# Tuning a minibinder along the edge of cytochrome c

The binder covers a stretch near the end of this cytochrome c chain, where a proline-containing loop runs into an exposed, tyrosine-bearing strand. The 89-residue minibinder lays its third strand alongside, with two helices facing the surrounding surface. All structures here are models, so every effect on binding is a prediction rather than a measurement.

Target sequence: MLAIAVALSLGAGGRTPAAPSPRDRALLERGRMLVAYGSCNDCHTPGWRESDAFPAARWMTGTAIGFRGPWGTIYPTNVRLRFQQSTESDWLHEIATRAGHPPMKWTDLRALGLDDRRAIYRFIRSLGPAGAPAPRDVPPGREPATPYYDVNPQPAG

Starting binder: MKPYPVTVDIAADGSATITAQLDEDTGATMSLRIPAAAVPDFLPRSLRGDGRTRTARRYTLELDLPDDPDEAARGFFVALEAELRRLDR

Backbone model:
Amino acid sequence: MLAIAVALSLGAGGRTPAAPSPRDRALLERGRMLVAYGSCNDCHTPGWRESDAFPAARWMTGTAIGFRGPWGTIYPTNVRLRFQQSTESDWLHEIATRAGHPPMKWTDLRALGLDDRRAIYRFIRSLGPAGAPAPRDVPPGREPATPYYDVNPQPAG
Amino acid sequence: MKPYPVTVDIAADGSATITAQLDEDTGATMSLRIPAAAVPDFLPRSLRGDGRTRTARRYTLELDLPDDPDEAARGFFVALEAELRRLDR
């Protein structure tokens, strides 16, 4: 009876996706740790503060609370959706080149080594899509329709 | 760490602004501005009332934030949201 199962295994070299290698699993775990302790969730995950066990399935979906400065009002994007529409190479390029605006500090991401930048992408990608897109940025001088934080409110021109 | 007075202004139109002055010398402030339609989701009932009387109101809170103004600005988001949730209980 044991020989029957062996005879049907004609696809030598496996046709299913390969199980993650030890390195791949280490990158996913490293990415989870970097997102959890790198403060990404403070802005990109609605309701992140308490409970102490906020589930990863709800991480990084963006928020509708803006941050206003001289550059206009920007929103923490839904990274879960962005990473379905961009590649790891796109992410690495964005980190290397993007100036950004406070409070999102792209310079902090550039301080990470290359494997850590990859780990963030792979972890968030592994969570799959969730949530809705964050609101579009609002140009300088226009009042947002959403709640927003403002560090130095300027008088109306 | 020191206490910062924080002003909650609720306008007659039902919108709200929550402001702290972080540095008297530079005039730097930090505020959360909330349009009227969003107020029920963001402010506790104890501050916004029942919605039947549309009058301007002002309240004062305290938040403990770092002495340095840049650090205080970064802590404002977390500290404010925690205090609003506390008041909502």

Every replacement is made in the binder, and each round is compared with the current lead, initially the starting design.

## The paired strand and its flanks

Round 1 changes Thr29 to Ile, at a strand position that grazes target Pro153. Predicted binding is essentially unchanged, so the start remains the lead. The pose shifts and Ile29 only brushes target Asn152, apparently leaving the greasier side chain little to bury.

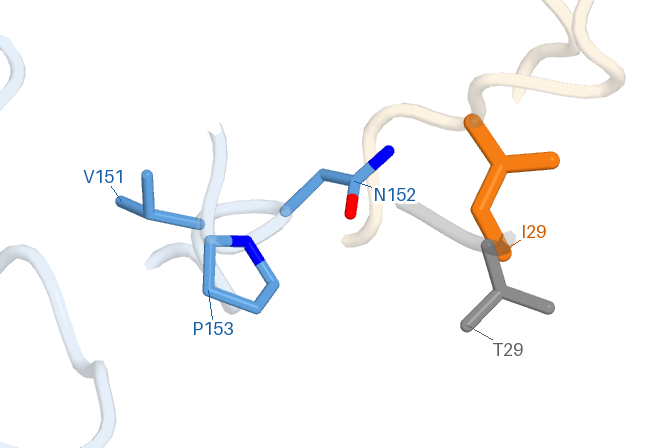
Thr29 to Ile near target Asn152 and Pro153, with the old side chain gray, the new one orange and target residues blue. Dashes in these pictures mark polar contacts in a single prediction; the text follows the consensus of the predictions, so the two can differ.

Round 2 takes Arg33, Leu80 and Glu81 to Ala. Arg33 pairs backbones with target Tyr148, packs against it, and forms a salt bridge to target Asp150, though it lies near the like-charged target Arg68. In the second helix, Leu80 skims target Tyr149 and Glu81 has no steady partner. The variant ranks far lower and has no reliable pose. The blame cannot be divided among the three.

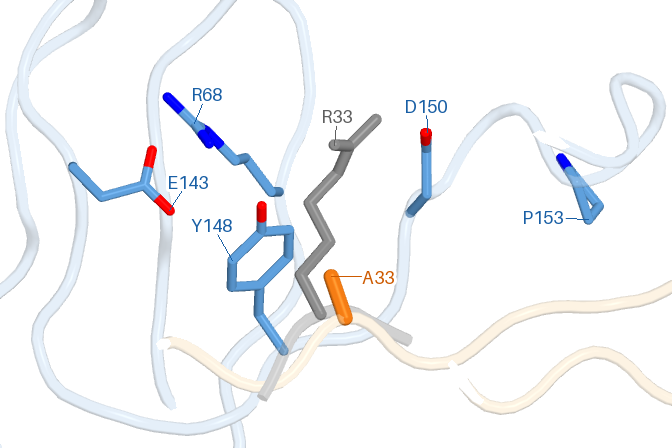
Arg33 to Ala near target Arg68, Tyr148 and Asp150.

Round 3 changes Pro35 to Arg in the loop after the strand, where the proline rests on target Thr146 and Pro147. Predicted binding is reduced, and the pose becomes uncertain. Proline's compact ring probably supplies both a close fit and a rigid turn.

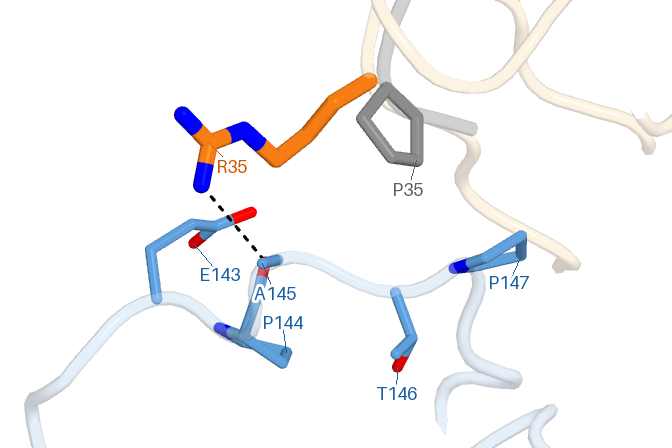
Pro35 to Arg near target Thr146 and Pro147.

Round 4 combines Pro35 to Trp, at that same loop contact, with Glu81 to Met, at the unpartnered helix position. The calculation strongly disfavors the pair and finds no dependable pose. Either replacement could be responsible.

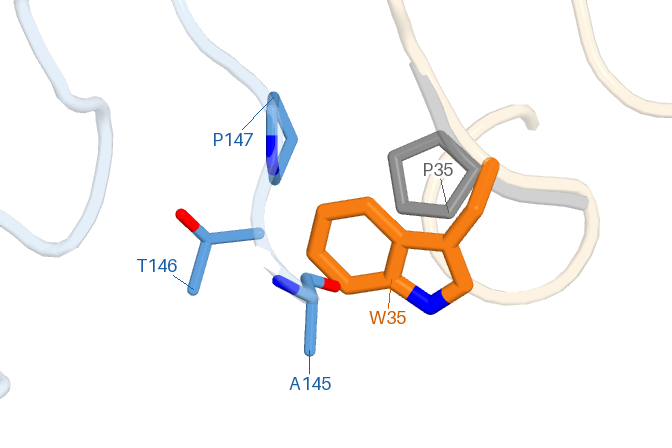
Pro35 to Trp, overlaid on the earlier pose, near target Thr146 and Pro147.

Round 5 tests Glu81 to Met alone. It is predicted to bind far worse, again without a settled pose, so this replacement could account for the previous loss. Since Glu81 holds no steady target contact, the contacts do not explain why.

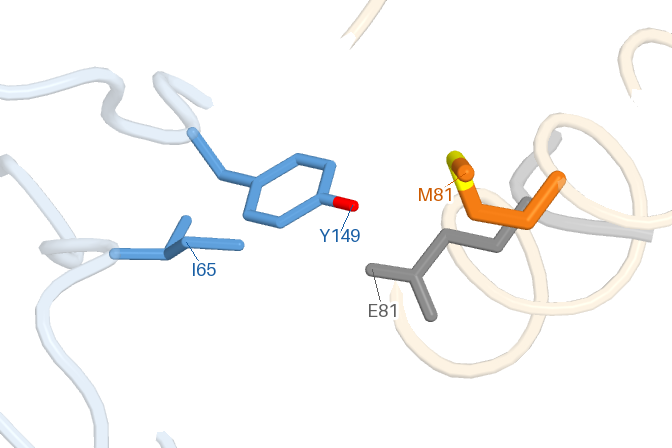
Glu81 to Met, overlaid on the earlier pose, near target Ile65 and Tyr149.

## The first helix and neighboring strand

Round 6 makes Arg33 to Glu, Pro35 to Lys and Ala38 to Tyr. The old residues touch target Tyr148 and Asp150, Thr146 and Pro147, and Pro147, respectively. Predicted binding is greatly reduced, with no trustworthy pose. Losing the proline and placing an acid near target Asp150 are both plausible causes.

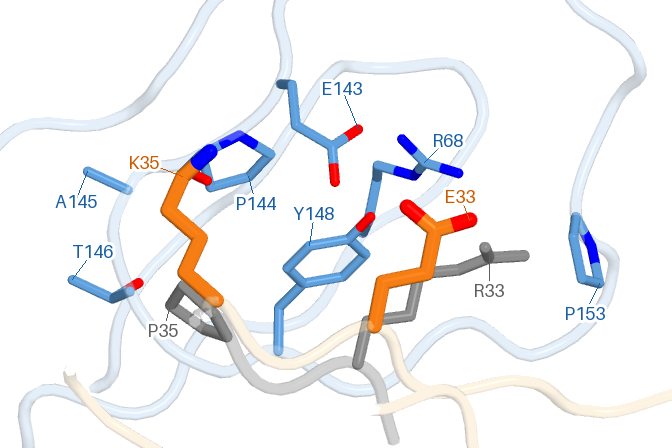
Arg33 to Glu and Pro35 to Lys, overlaid on the earlier pose, near target Arg68, Thr146 and Tyr148.

Round 7 changes Ala38 to His in the first helix, where the alanine packs against target Pro147. Predicted binding is improved, and this becomes the current lead. His38 keeps that packing and hydrogen-bonds to the backbone of target Ala145, likely because its ring offers both a flat face and polar nitrogens. Meanwhile, binder Arg33 loses its salt bridge to target Asp150 and its proximity to target Arg68.

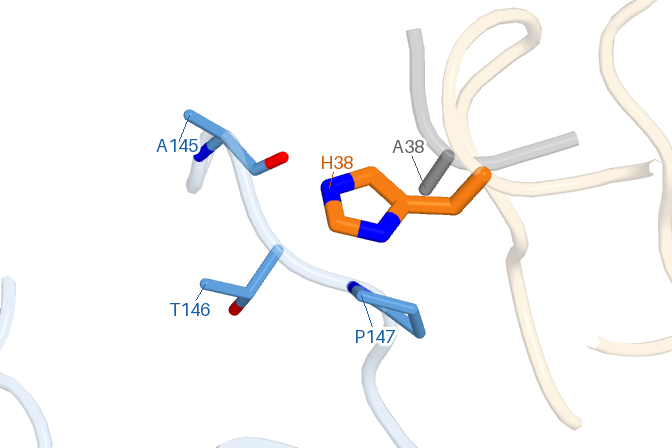
Ala38 to His near target Ala145, Thr146 and Pro147.

Round 8 brings Ser31 to Arg, Leu32 to Val and Leu61 to Arg. Ser31 hydrogen-bonds to the backbone of target Asp150, Leu32 lies against target Tyr148 and Tyr149, and Leu61 has no steady target contact. The set ranks far lower. Arg31 gains a salt bridge to Asp150, but Val32 misses Tyr148, and binder Thr29 and Met30 lose their hold on target Asn152 and Val151. The strand pairing seems to fray, although Arg61, still without a target partner, might also disturb the fold.

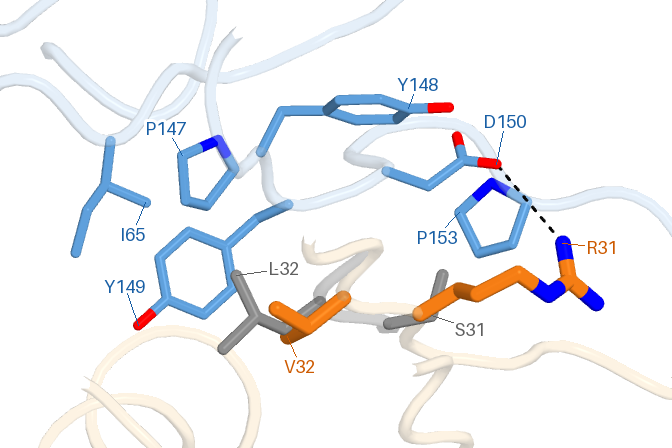
Ser31 to Arg and Leu32 to Val near target Tyr148, Tyr149 and Asp150.

Round 9 pairs Ser31 to Asn, opposite target Asp150, with His38 to Val, at the contact with target Ala145 and Pro147. Together they are predicted to weaken binding. In a shifted pose, Asn31 reaches target Pro153, while Val38 keeps the packing but cannot make the Ala145 hydrogen bond. New salt bridges appear elsewhere, yet apparently do not offset that loss and the renewed loosening of binder Thr29 and Met30.

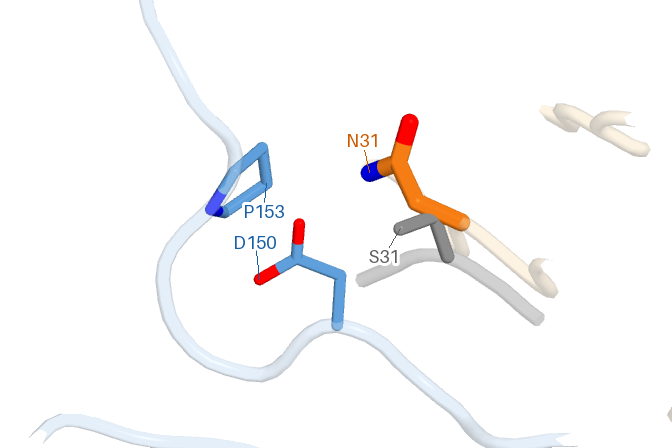
Ser31 to Asn near target Asp150 and Pro153.

## Around the target's tyrosines

Round 10 changes Ala28 to Leu and Phe77 to Pro. Ala28 just reaches target Asn152 and Pro153, while Phe77, in the second helix, packs against target Tyr149. The calculation favors this pair, and both carry forward. Leu28 now packs against Pro153, and Pro77 touches target Phe67 as well as Tyr149. Better nonpolar fit at either site may explain the gain, even though proline usually strains a helix.

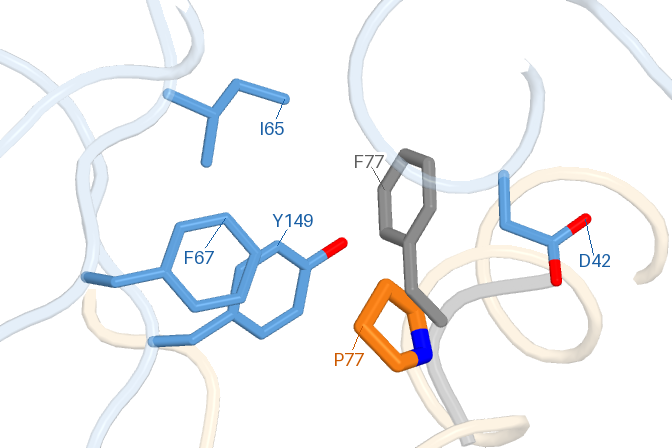
Phe77 to Pro near target Phe67 and Tyr149.

Round 11 makes Leu28 to Val, Leu32 to Trp and Pro35 to Met, at the contacts with target Pro153, the two tyrosines, and Thr146 and Pro147, respectively. Predicted binding is sharply reduced, and no convincing pose emerges. All three remain nonpolar, which suggests that shape matters too.

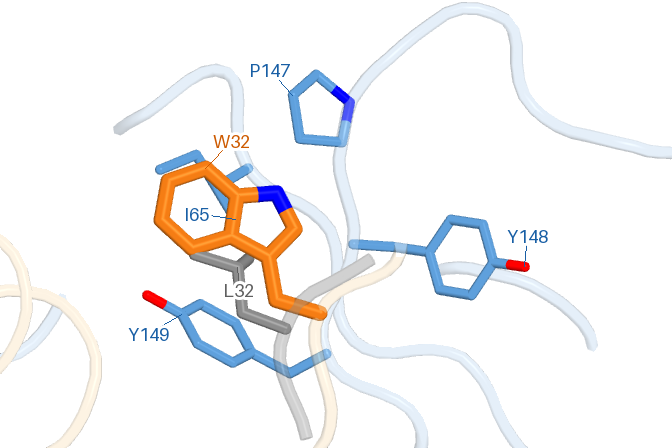
Leu32 to Trp near target Pro147, Tyr148 and Tyr149.

Round 12 tries Leu32 to Gln and Arg33 to Glu. Both old residues pack against target Tyr148, and Leu32 also meets Tyr149. The variant is predicted to bind much worse and lacks a credible pose. An amide and an acid probably suit this aromatic patch poorly.

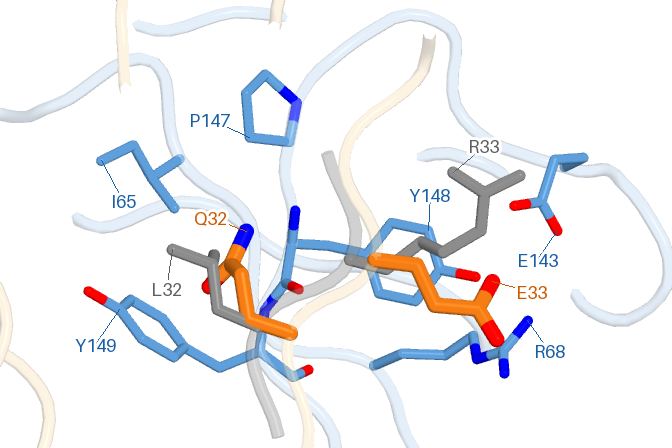
Leu32 to Gln and Arg33 to Glu, overlaid on the earlier pose, near target Tyr148 and Tyr149.

## The helix faces and strand margins

Round 13 combines Pro40 to Arg, Phe42 to Glu and Glu81 to Gln. Pro40 has no steady target contact, Phe42 packs against target Ile65 and Pro147, and Glu81 by now hydrogen-bonds to the backbone of target Gly47. The trio ranks higher and becomes the current lead. Arg40 remains unpartnered, Glu42 keeps only Pro147, and Gln81 hydrogen-bonds to target Tyr149. Binder His38 and Arg85 also gain packing on target Thr146 and Gly47. The new hydrogen bond may help, but no replacement is isolated.

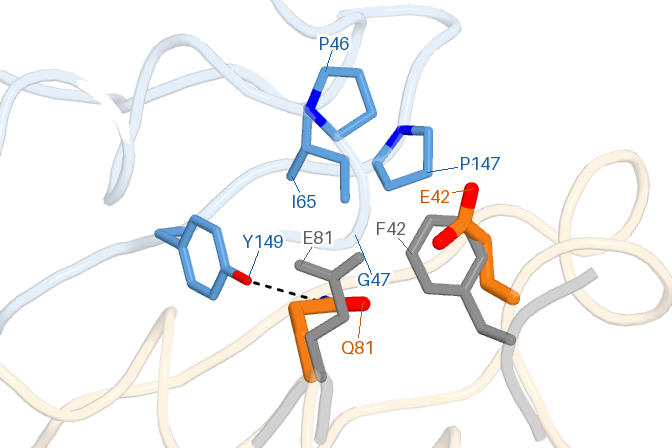
Phe42 to Glu and Glu81 to Gln near target Gly47, Ile65, Pro147 and Tyr149.

Round 14 changes Leu28 to Met, Arg33 to Ile and Arg85 to Thr. Leu28 touches target Pro153, Arg33 pairs with target Tyr148, and Arg85 meets target Gly47 and the Trp48 backbone. Predicted binding is about the same, so the lead stays. Met28 adds target Val151 and Ile33 preserves the Tyr148 contacts, but Thr85 loses touch and binder Gln81 drops its hydrogen bond. Gains and losses may cancel, and position 33 appears not to need a positive charge.

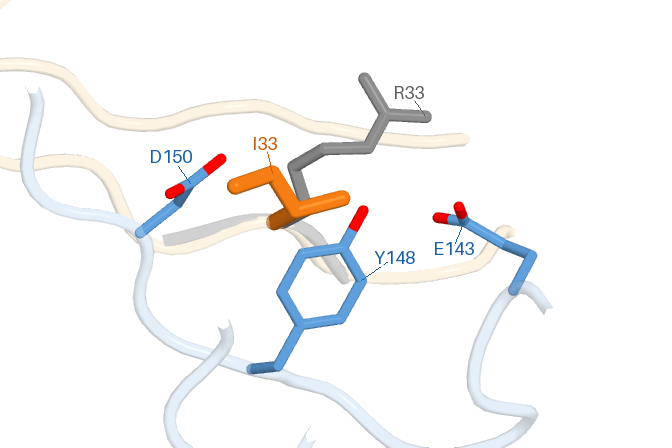
Arg33 to Ile near target Tyr148 and Asp150.

Round 15 makes Thr29 to Ser, Arg33 to His and Pro35 to Ile. Thr29 and Arg33 pair backbones with target Asn152 and Tyr148, and Pro35 rests on target Thr146 and Pro147. The combination is heavily disfavored by the calculation, and its pose is unresolved. Given round 3, losing the proline is a reasonable suspect.

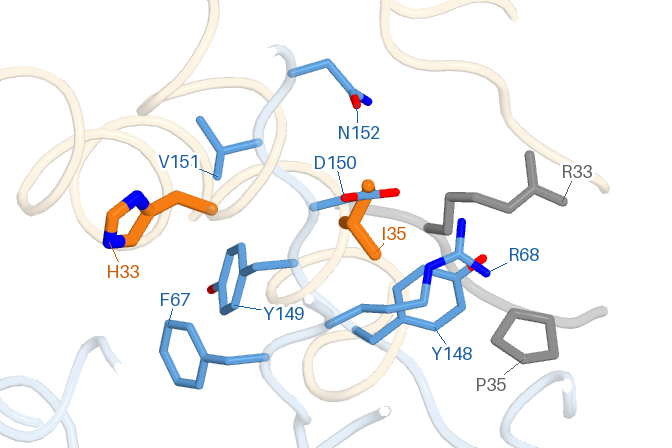
Arg33 to His and Pro35 to Ile, overlaid on the earlier pose, near target Tyr148, Tyr149 and Asp150.

Round 16 tries Gly27 to Glu and Pro77 to Phe. Gly27 grazes target Asn152 and Pro153, and Pro77 packs against target Phe67 and Tyr149. The result ranks lower. Glu27 merely brushes Asn152. Phe77 adds target Asp42, Cys43 and a backbone hydrogen bond to Tyr149, but binder Met30 loses that tyrosine. The larger ring may displace useful packing, though Glu27 could also be the cause.

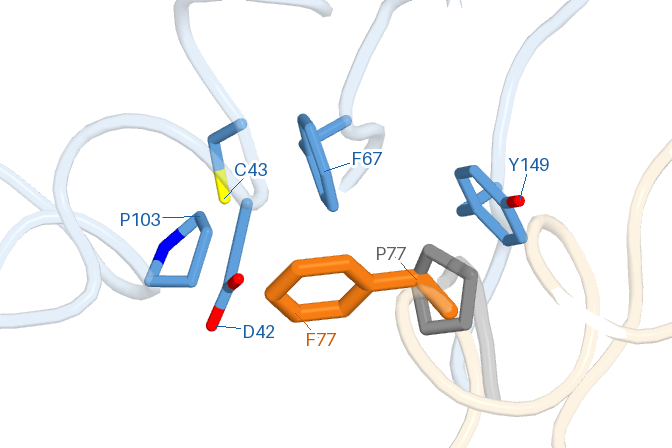
Pro77 to Phe near target Asp42, Cys43, Phe67 and Tyr149.

## What this surface asks of a binder

The best design comes from round 13 and carries Leu28, His38, Arg40, Glu42, Pro77 and Gln81. It has a confidently modeled interface and is predicted to bind far better than the start.

Final binder: MKPYPVTVDIAADGSATITAQLDEDTGLTMSLRIPAAHVRDELPRSLRGDGRTRTARRYTLELDLPDDPDEAARGFPVALQAELRRLDR

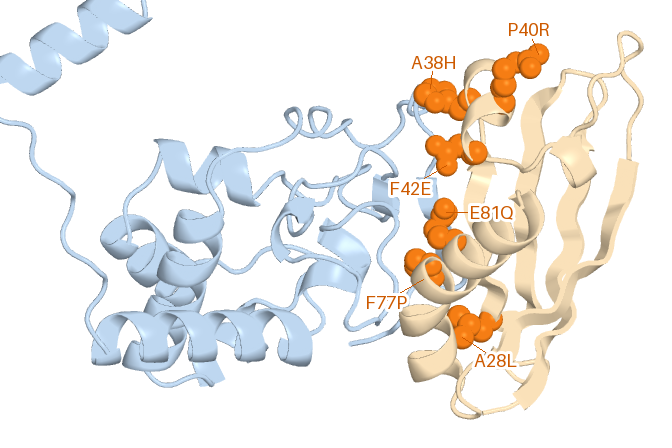
The final complex, with the target pale blue, the binder pale orange and side chains that differ from the start as orange spheres.

The predictions favor an intact strand pairing, with binder positions 29, 31 and 33 bonded to the backbone of target Asn152, Asp150 and Tyr148. Binder Met30, Leu32, Phe76 and Pro77 surround target Tyr149 with nonpolar side chains, while Leu or Met at 28 covers target Pro153. Against the target's Ala145 to Pro147 loop, the calculation prefers Pro35 and a residue at 38 that both packs and hydrogen-bonds, as His does. Position 81 fares best with the polar Gln or Glu.

The same predictions argue against replacing Pro35 or putting Met at 81. Changes to Ser31 or Leu32, and Glu at 33, also accompany losses, though only in combinations. An added salt bridge does not appear to compensate for a loosened strand.